The target was the IS66 family insertion sequence element accessory protein TnpB from Alteromonas oceani.

Target sequence: MATKRRTREQWQELVDKQAESELSVSEFCAQHALTVSNFYLWRKKLRLMLPLSNGRIWLYTGNTDMRKQFDGLAALVQGKLGMQAHCGDWFVFINKRRTHLKVLYYYQGGYCLWSKRLEKGTFANVSDGNTKTPLNSAQLQCLIDGIYWQKGKQNRRFN

Starting minibinder sequence: DEQILSLRKDGKIKEFRKEKKEIGDKTIIELYFSEGGKEYKINSLEELEKLLKKVLLKNPKDENLVDSFFYLLTQEFPQ

Computed backbone of the complex, before any changes:
């Protein structure tokens, strides 16, 4: 006898119900006989990795000194890209060794800065020879995860 | 591997930090939140979501942003 599983549509309904409720994920999962980890995994599967922003996503193709923080990266956007750092677009920076990646954007009166540093391996070089390269959300996620796009080859990380 | 989500608003910085360590054949992933120079460990996924909502969610429309950073921070958790 095969174990019955919830469909993608049933999980979408559960995720929507939790979001509309006043319950925490833990409380909601307890009431619906769900595990918290499984609920989060399905919420992830049902949504894009990064939300669509009101702005565009730009990869700066020059090498970036990762000692730069909010103000230094904002100055790079203005000085190298000729754009306003607070315009609502997302700006992606990678260091010369391609082991450290930062994403800068302005949101609701403040700056957000997300960074990832690899212990092993490097971020893919996806430069097209221009000063900046536009990315969509899926391409940004591939870059963050270490996956080469348009080559069909996955950039593997060794542990 | 280390991931840091830093938010600066009104001169104040709040940070979520994910640390992945491999000790022998075990993978250990720890999450931390810091504000005002103090850092403490996030002990559950529920606490992480609550903190992300508190820090990021200004409108109901912002839940996709919360989900995205929740996913990024919980990626590669041993299950």
């Amino acid at each position: 006898m095969a174990t019955k599983r919830r469909t993608r549509e049933q999980w979408q309904e559960l995720v929507d119900k939790q979001a509309e409720s006043e319950l925490s994920v833990s409380e909601f999962c307890a009431q619906h006989a769900l595990t918290v980890s499984n609920f989060y995994l399905w919420r992830k599967k049902l949504r894009l990795m990064l939300p669509l922003s009101n702005g565009r996503i730009w990869l700066y193709t020059g090498n970036t000194d990762m000692r730069k923080q909010f103000d230094g990266l904002a100055a790079l956007v203005q000085g190298k890209l000729g754009m306003q750092a607070h315009c609502g677009d997302w700006f992606v920076f990678i260091n010369k060794r391609r082991t450290h990646l930062k994403v800068l954007y302005y949101y609701q009166g403040g700056y957000c800065l997300w960074s990832k540093r690899l212990e092993k391996g490097t971020f893919a070089n996806v430069s097209d020879g221009n000063t900046k390269t536009p990315l969509n959300s899926a391409q940004l996620q591939c870059l963050i995860d270490g996956i080469y796009w348009q080559k069909g080859k996955q950039n593997r990380r060794f542990n | 591997d280390e991931q840091i989500l830093s938010l600066r608003k009104d001169g104040k910085i709040k940070e979520f930090r994910k640390e992945k360590k491999e000790i022998g054949d075990k993978t250990i992933i720890e999450l931390y939140f810091s504000e005002g120079g103090k850092e403490y460990k996030i002990n559950s996924l529920e606490e992480l979501e609550k903190l992300l909502k508190k820090v990021l969610l200004k409108n109901p429309k912002d839940e996709n942003l919360v989900d995205s950073f929740f996913y990024l921070l919980t990626q590669e958790f041993p299950q």

All structures and binding changes below came from a model's predictions for each variant, not from measurement.

## Step 1: position 22

The mutation E to W at position 22 made no real difference to the calculation. Neither the glutamate nor the tryptophan, in the binder's second strand, kept steady contact with the target, so the large ring apparently had nothing to engage. The starting design remained the incumbent.

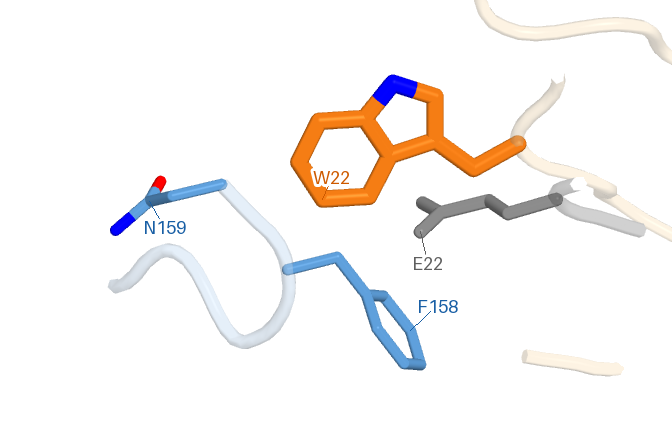
E to W at position 22 with target F158 and N159, showing the old side chain in gray, the new one in orange and the target's residues in blue. In every panel, a dashed line is a polar contact in that particular model; the description keeps to bonds found in a majority of the models.

## Step 2: position 56

L to F at position 56 was favored by the calculation and became the incumbent. In the binder's first helix, the leucine had grazed target Y107 and Q108, while the phenylalanine brushed Q108 and C112. The ring may have filled the space near C112 better, though such light contacts did not fully explain the gain.

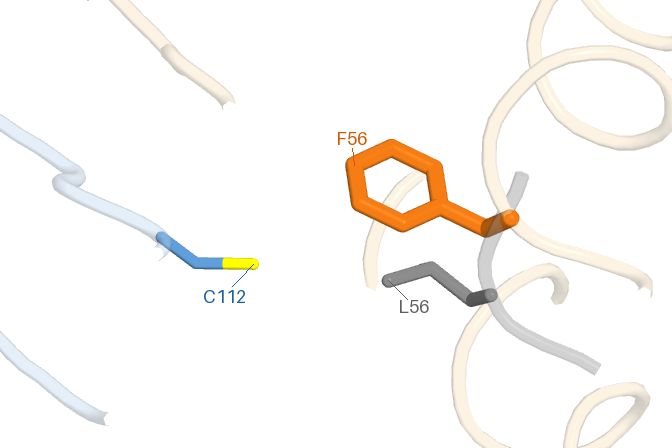
L to F at position 56, with target C112.

## Step 3: position 72

The calculation disfavored L to T at position 72, and the incumbent stayed. This leucine in the binder's second helix had only skimmed target Q141. The threonine hydrogen-bonded to the backbone of target L48 and M49 and rested against M49, but the binder shifted.

Binder I13 gained contact with target F70, while binder E49 and F70 lost target Y40 and binder F69 lost target Y105. The new polar contacts seemingly did not pay for the displacement.

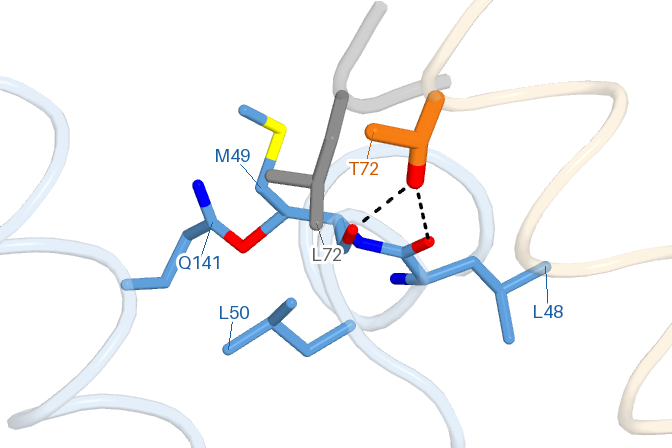
L to T at position 72, with target L48, M49, L50 and Q141.

## Step 4: position 7

L to Y at position 7 was favored and joined F56 in the incumbent. The leucine, in the binder's first strand, had lain against target G110. The tyrosine covered G110, Y111 and C112 and hydrogen-bonded to the backbone of target Y107 and Q108. Glycine leaves room for a flat ring to lie close to a strand, and tyrosine probably suited the site by combining that fit with a polar tip.

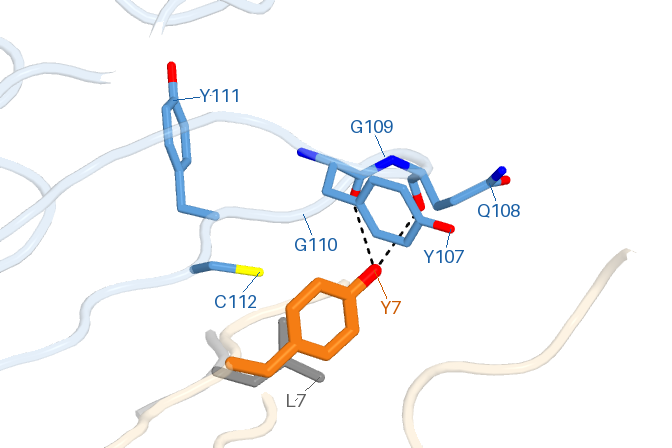
L to Y at position 7, with target Y107 through C112.

## Step 5: position 8

R to H at position 8 was strongly disfavored and was dropped. Both residues, in the binder's first strand, leaned on target F70 and paired backbone to backbone with target Y111, but only arginine formed a salt bridge with target D71. Histidine is shorter and mostly uncharged at neutral pH, so the missing charge pair was the likely cause.

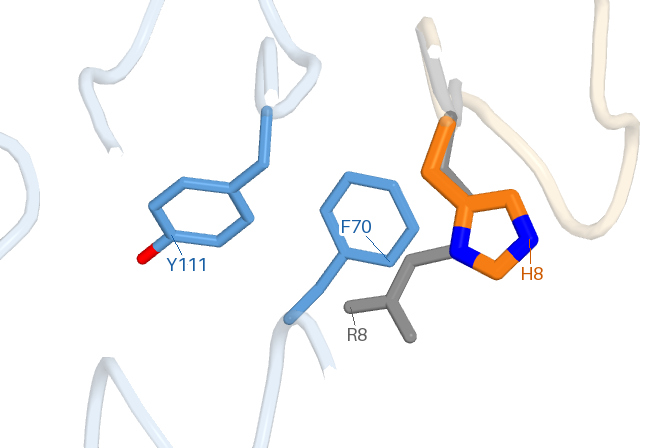
R to H at position 8, with target F70 and Y111 and the old binder laid onto the new pose.

## Step 6: position 4

With I to L at position 4, the calculation strongly disfavored the variant, and the incumbent stood. The isoleucine had joined the binder's first strand to target S115 through backbone hydrogen bonding. With leucine, the model could not place the binder reliably.

Leucine has the same backbone groups, so the contacts did not explain this. Isoleucine branches at its beta carbon and prefers strand conformations, which may have helped hold the pairing in shape.

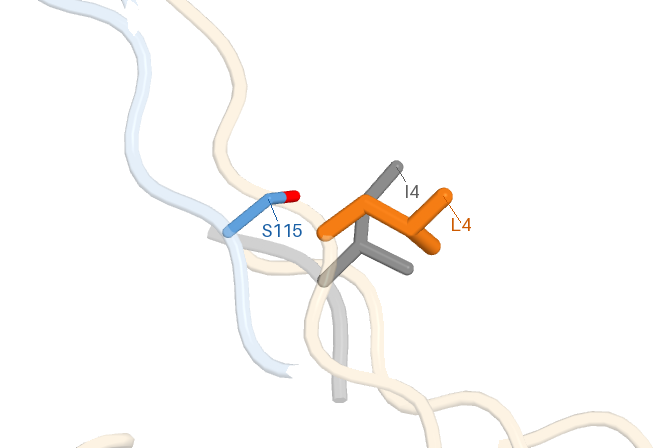
I to L at position 4, with target S115 and the variant laid onto the earlier design's pose.

## Step 7: position 7

Y to W at position 7 was disfavored, so tyrosine stayed. Tryptophan still covered target G110, Y111 and C112, and it both touched Y107 and bonded to its backbone. However, the hydrogen bond to the target Q108 backbone disappeared, binder K9 left target G110, and binder S68 left target P51. The bulkier indole, with its donor placed differently, probably fitted this turn less well.

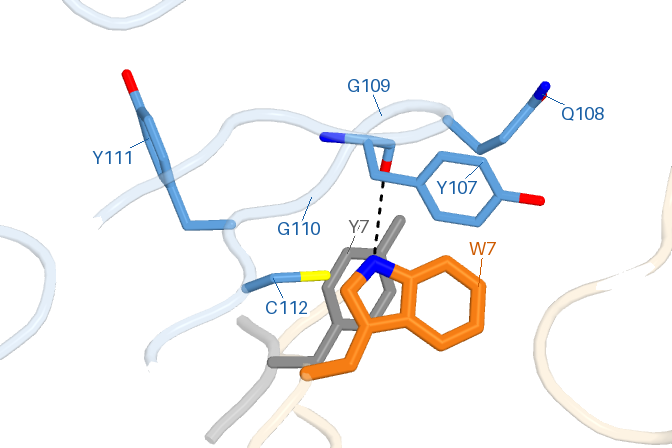
Y to W at position 7, with target Y107 through C112.

## Step 8: position 68

The calculation favored S to T at position 68, which entered the incumbent alongside Y7 and F56. In the binder's second helix, serine had simply rested against target P51. Threonine kept that contact, reached target L52 and hydrogen-bonded to the P51 backbone, while binder D67 settled against target R47. The added methyl group plausibly suited the nonpolar proline and leucine without giving up a hydroxyl.

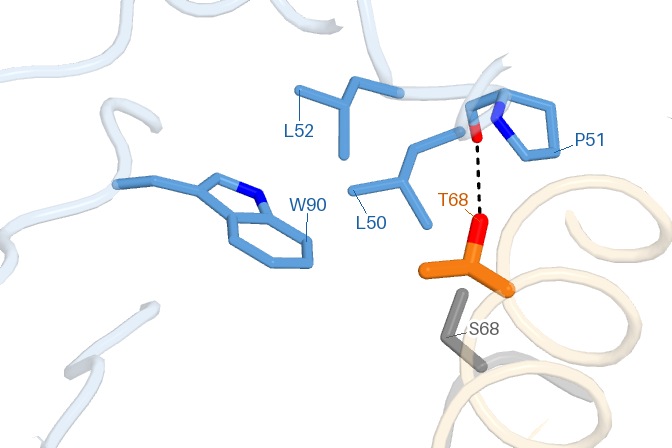
S to T at position 68, with target L50, P51, L52 and W90.

## Step 9: position 67

D to N at position 67 came out about even and was not kept. The aspartate in the binder's second helix had formed a salt bridge with target R47. Asparagine stayed against R47 and hydrogen-bonded to it instead, and binder D62 gained a hydrogen bond to target Q108. A neutral polar partner appeared sufficient for this arginine.

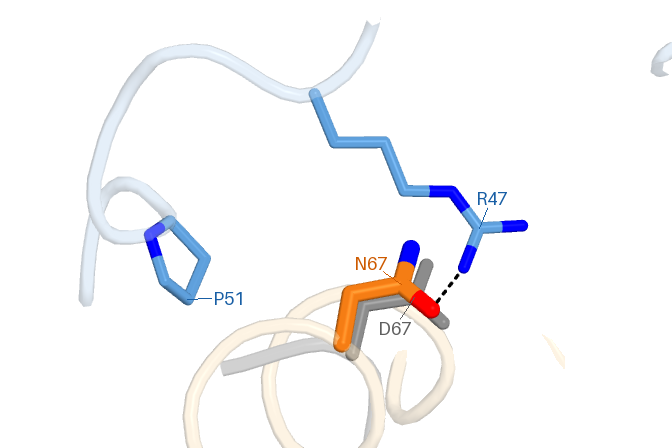
D to N at position 67, with target R47 and P51.

## Step 10: position 74

The calculation was indifferent to T to S at position 74, leaving the incumbent in place. Threonine, late in the binder's second helix, had bonded through its backbone to target K44, whereas serine held no lasting contact.

Binder Y71 traded target L50 for L48, binder F69 left target C112, and binder T68 lost its hydrogen bond to target P51. This region evidently tolerated some rearrangement.

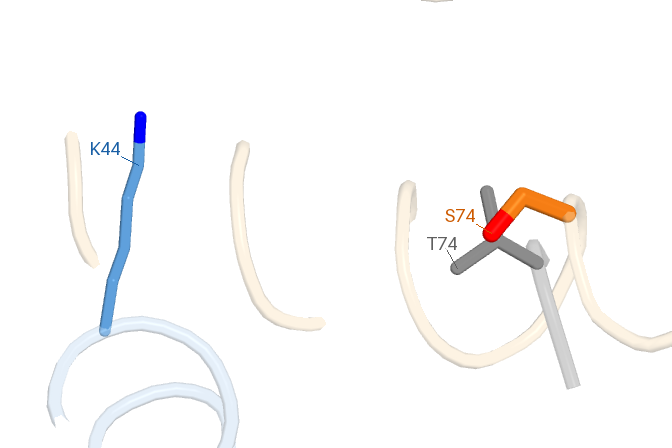
T to S at position 74, with target K44.

## Step 11: position 7

Y to L at position 7, a return to the starting residue, was disfavored and set aside. Leucine touched target Y107 and C112 but lost G110, Y111 and the hydrogen bonds to the Y107 and Q108 backbone. Elsewhere, binder D62 gained a bond to target Q108 and binder Y71 left target L50. As in step 4, nonpolar contact alone seemed a poor substitute for tyrosine's ring and hydroxyl.

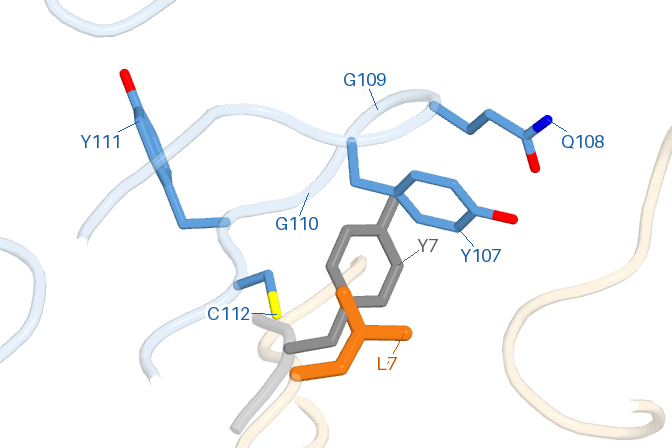
Y to L at position 7, with target Y107 through C112.

## Step 12: position 56

The calculation strongly disfavored F to V at position 56, and phenylalanine was retained. In the incumbent, F56 lay against target Y107 and C112 and bonded to Y107 through its own backbone. Valine kept the Y107 contacts but fell short of C112, and binder Y7 also lost its packing against target Y107. The smaller side chain probably left a gap in this cluster.

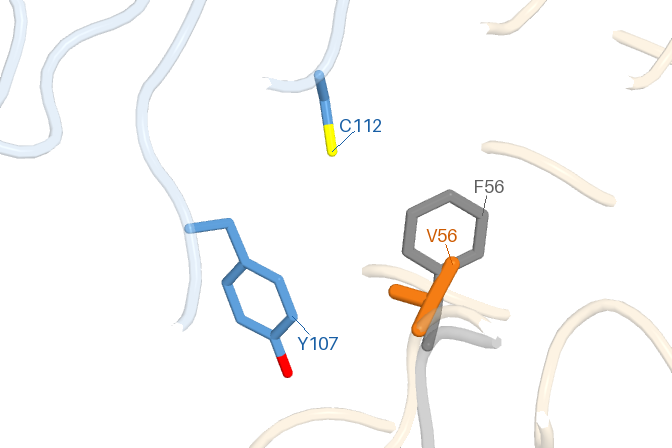
F to V at position 56, with target Y107 and C112.

## Step 13: position 74

T to Y at position 74 was disfavored and went no further. Tyrosine reached target S37 in place of threonine's backbone bond to target K44. Binder D62 gained a bond to target Q108, but binder Y7, T68 and Y71 each lost an interaction, with target Y107, P51 and L50 respectively.

Serine had shed several of the same contacts without penalty, so the ring's bulk, or the loosening around binder Y7, was the likelier problem.

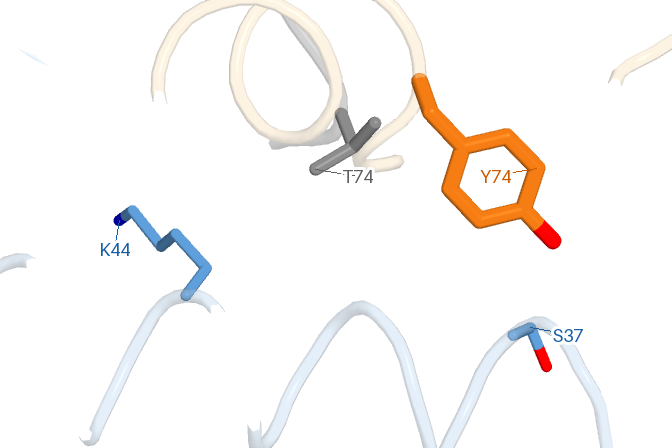
T to Y at position 74, with target S37 and K44.

## Step 14: position 7

Y to T at position 7 was heavily disfavored, and the incumbent was unchanged. All of tyrosine's contacts with target Y107 through C112 vanished, and in a shifted pose threonine bonded to the backbone of target G146. Binder K9 also lost target Q108, G109 and G110. A hydroxyl on so short a side chain apparently could not replace tyrosine's reach and surface.

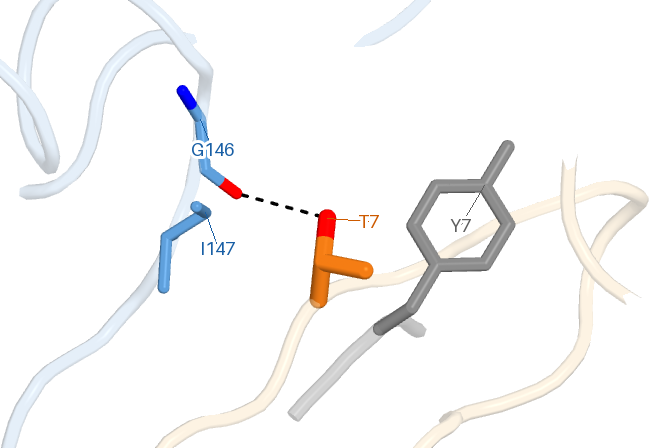
Y to T at position 7, with target G146 and I147 and the old binder laid onto the new pose.

## Step 15: position 46

The calculation strongly disfavored E to N at position 46, so glutamate stayed. From the binder's first helix it had lain against target Y40, while asparagine only grazed target S26. The binder moved, separating its L45 from target Y40, breaking the salt bridge between its E49 and target R43, and undoing the T68 bond to target P51. Glutamate's greater length and helix preference may both have mattered, and the effect of charge was not isolated.

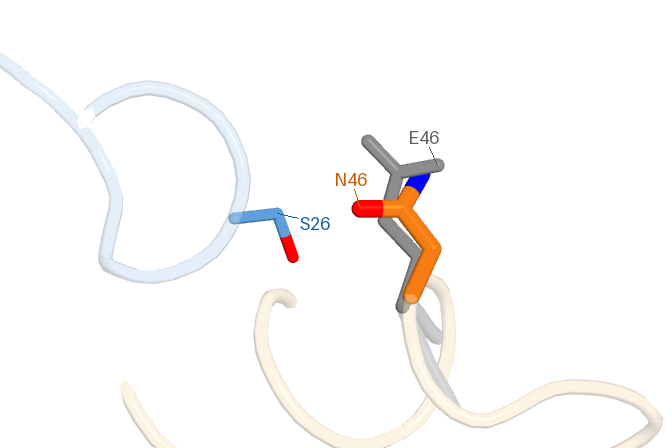
E to N at position 46, with target S26 and the old binder laid onto the new pose.

## Step 16: position 9

K to P at position 9 was sharply disfavored and was discarded. Lysine, in the binder's first strand, had bonded to the target Q108 backbone and lain along G109 and G110. Proline made only glancing contact with target K120 in a displaced pose, and binder Y7, L45 and T68 lost interactions with target Y111, Y40 and P51 respectively. With a constrained backbone and no amide hydrogen, proline probably distorted the strand next to R8.

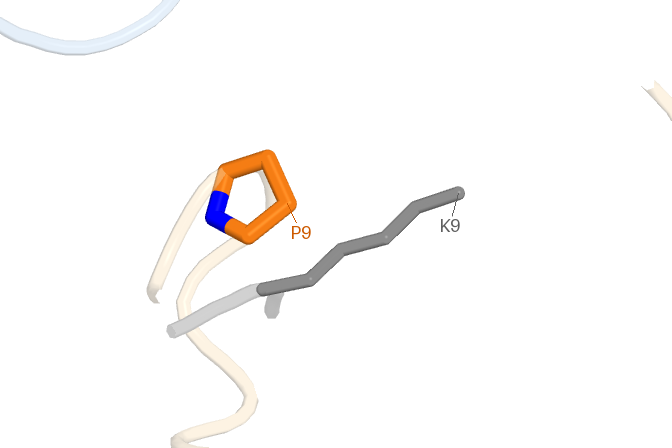
K to P at position 9, with the old binder laid onto the new pose and no target residue near enough to draw.

## Step 17: position 62

D to G at position 62 was neither favored nor disfavored, and the incumbent carried on. The aspartate in the binder's second helix had touched and hydrogen-bonded to target Y107, while glycine made no steady contact. Binder D67 gained a salt bridge with target R43. Either that compensated, or the aspartate had contributed little.

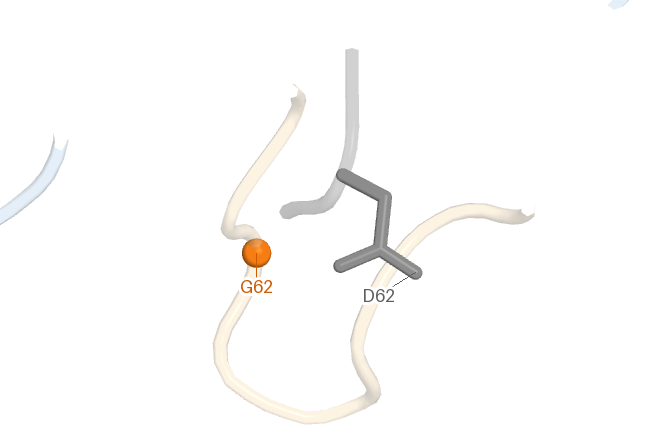
D to G at position 62, with the old binder laid onto the new pose and no target residue near enough to draw.

## Step 18: position 56

F to I at position 56 was disfavored by the calculation and was not adopted. Like valine, isoleucine kept the packing and backbone bond with target Y107 but missed C112. Binder E46 gained contact with target S26. The penalty was milder than for valine, perhaps because the larger isoleucine filled more space and binder Y7 stayed against target Y107.

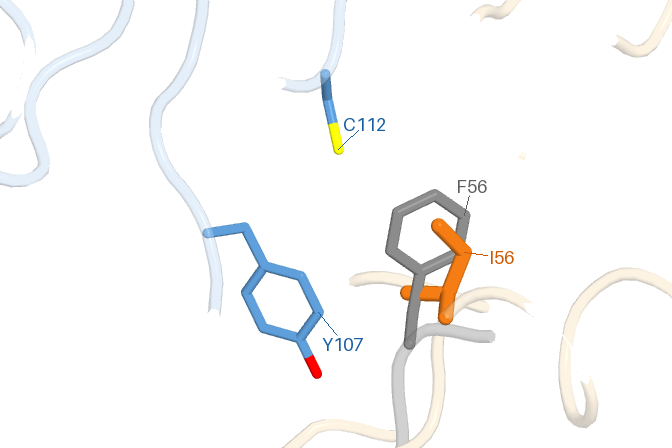
F to I at position 56, with target Y107 and C112.

## The final design

The best design was the incumbent from step 8, carrying L to Y at position 7, L to F at position 56 and S to T at position 68. The calculation strongly favored it over the start and modelled its interface with confidence.

Final sequence: DEQILSYRKDGKIKEFRKEKKEIGDKTIIELYFSEGGKEYKINSLEELEKLLKKVFLKNPKDENLVDTFFYLLTQEFPQ

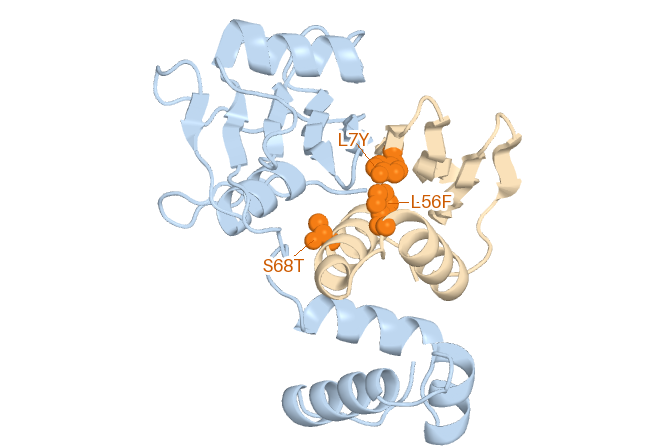
The whole final complex, with the target in pale blue, the binder in pale orange and the side chains that differ from the start as orange spheres.

## What the predictions favored

The predictions favored a binder whose first strand paired with the target's, joining binder E2, I4, S6 and R8 to target R117, S115, L113 and Y111. Along that strand, they preferred beta-branched isoleucine at position 4 and a long, positive arginine at position 8 to reach target D71. Leucine at 4, histidine at 8 and proline at 9 each carried a large penalty.

Around target Y107 through C112, they favored aromatic side chains. Tyrosine at binder position 7 combined broad packing with hydrogen bonds to the target backbone, and it outperformed tryptophan, leucine and especially threonine. Phenylalanine at position 56 reached target C112 and outperformed leucine, isoleucine and especially valine.

In the binder's helices, the predictions favored threonine over serine at position 68 beside target P51 and L52, and glutamate over asparagine at position 46 against target Y40. At position 72 they preferred nonpolar leucine, which ended up among target L50, W114 and I144, to polar threonine. Positions 22, 62 and 67 tolerated the mutations tried without gaining from them, while position 74 was best kept small, accepting serine but not tyrosine.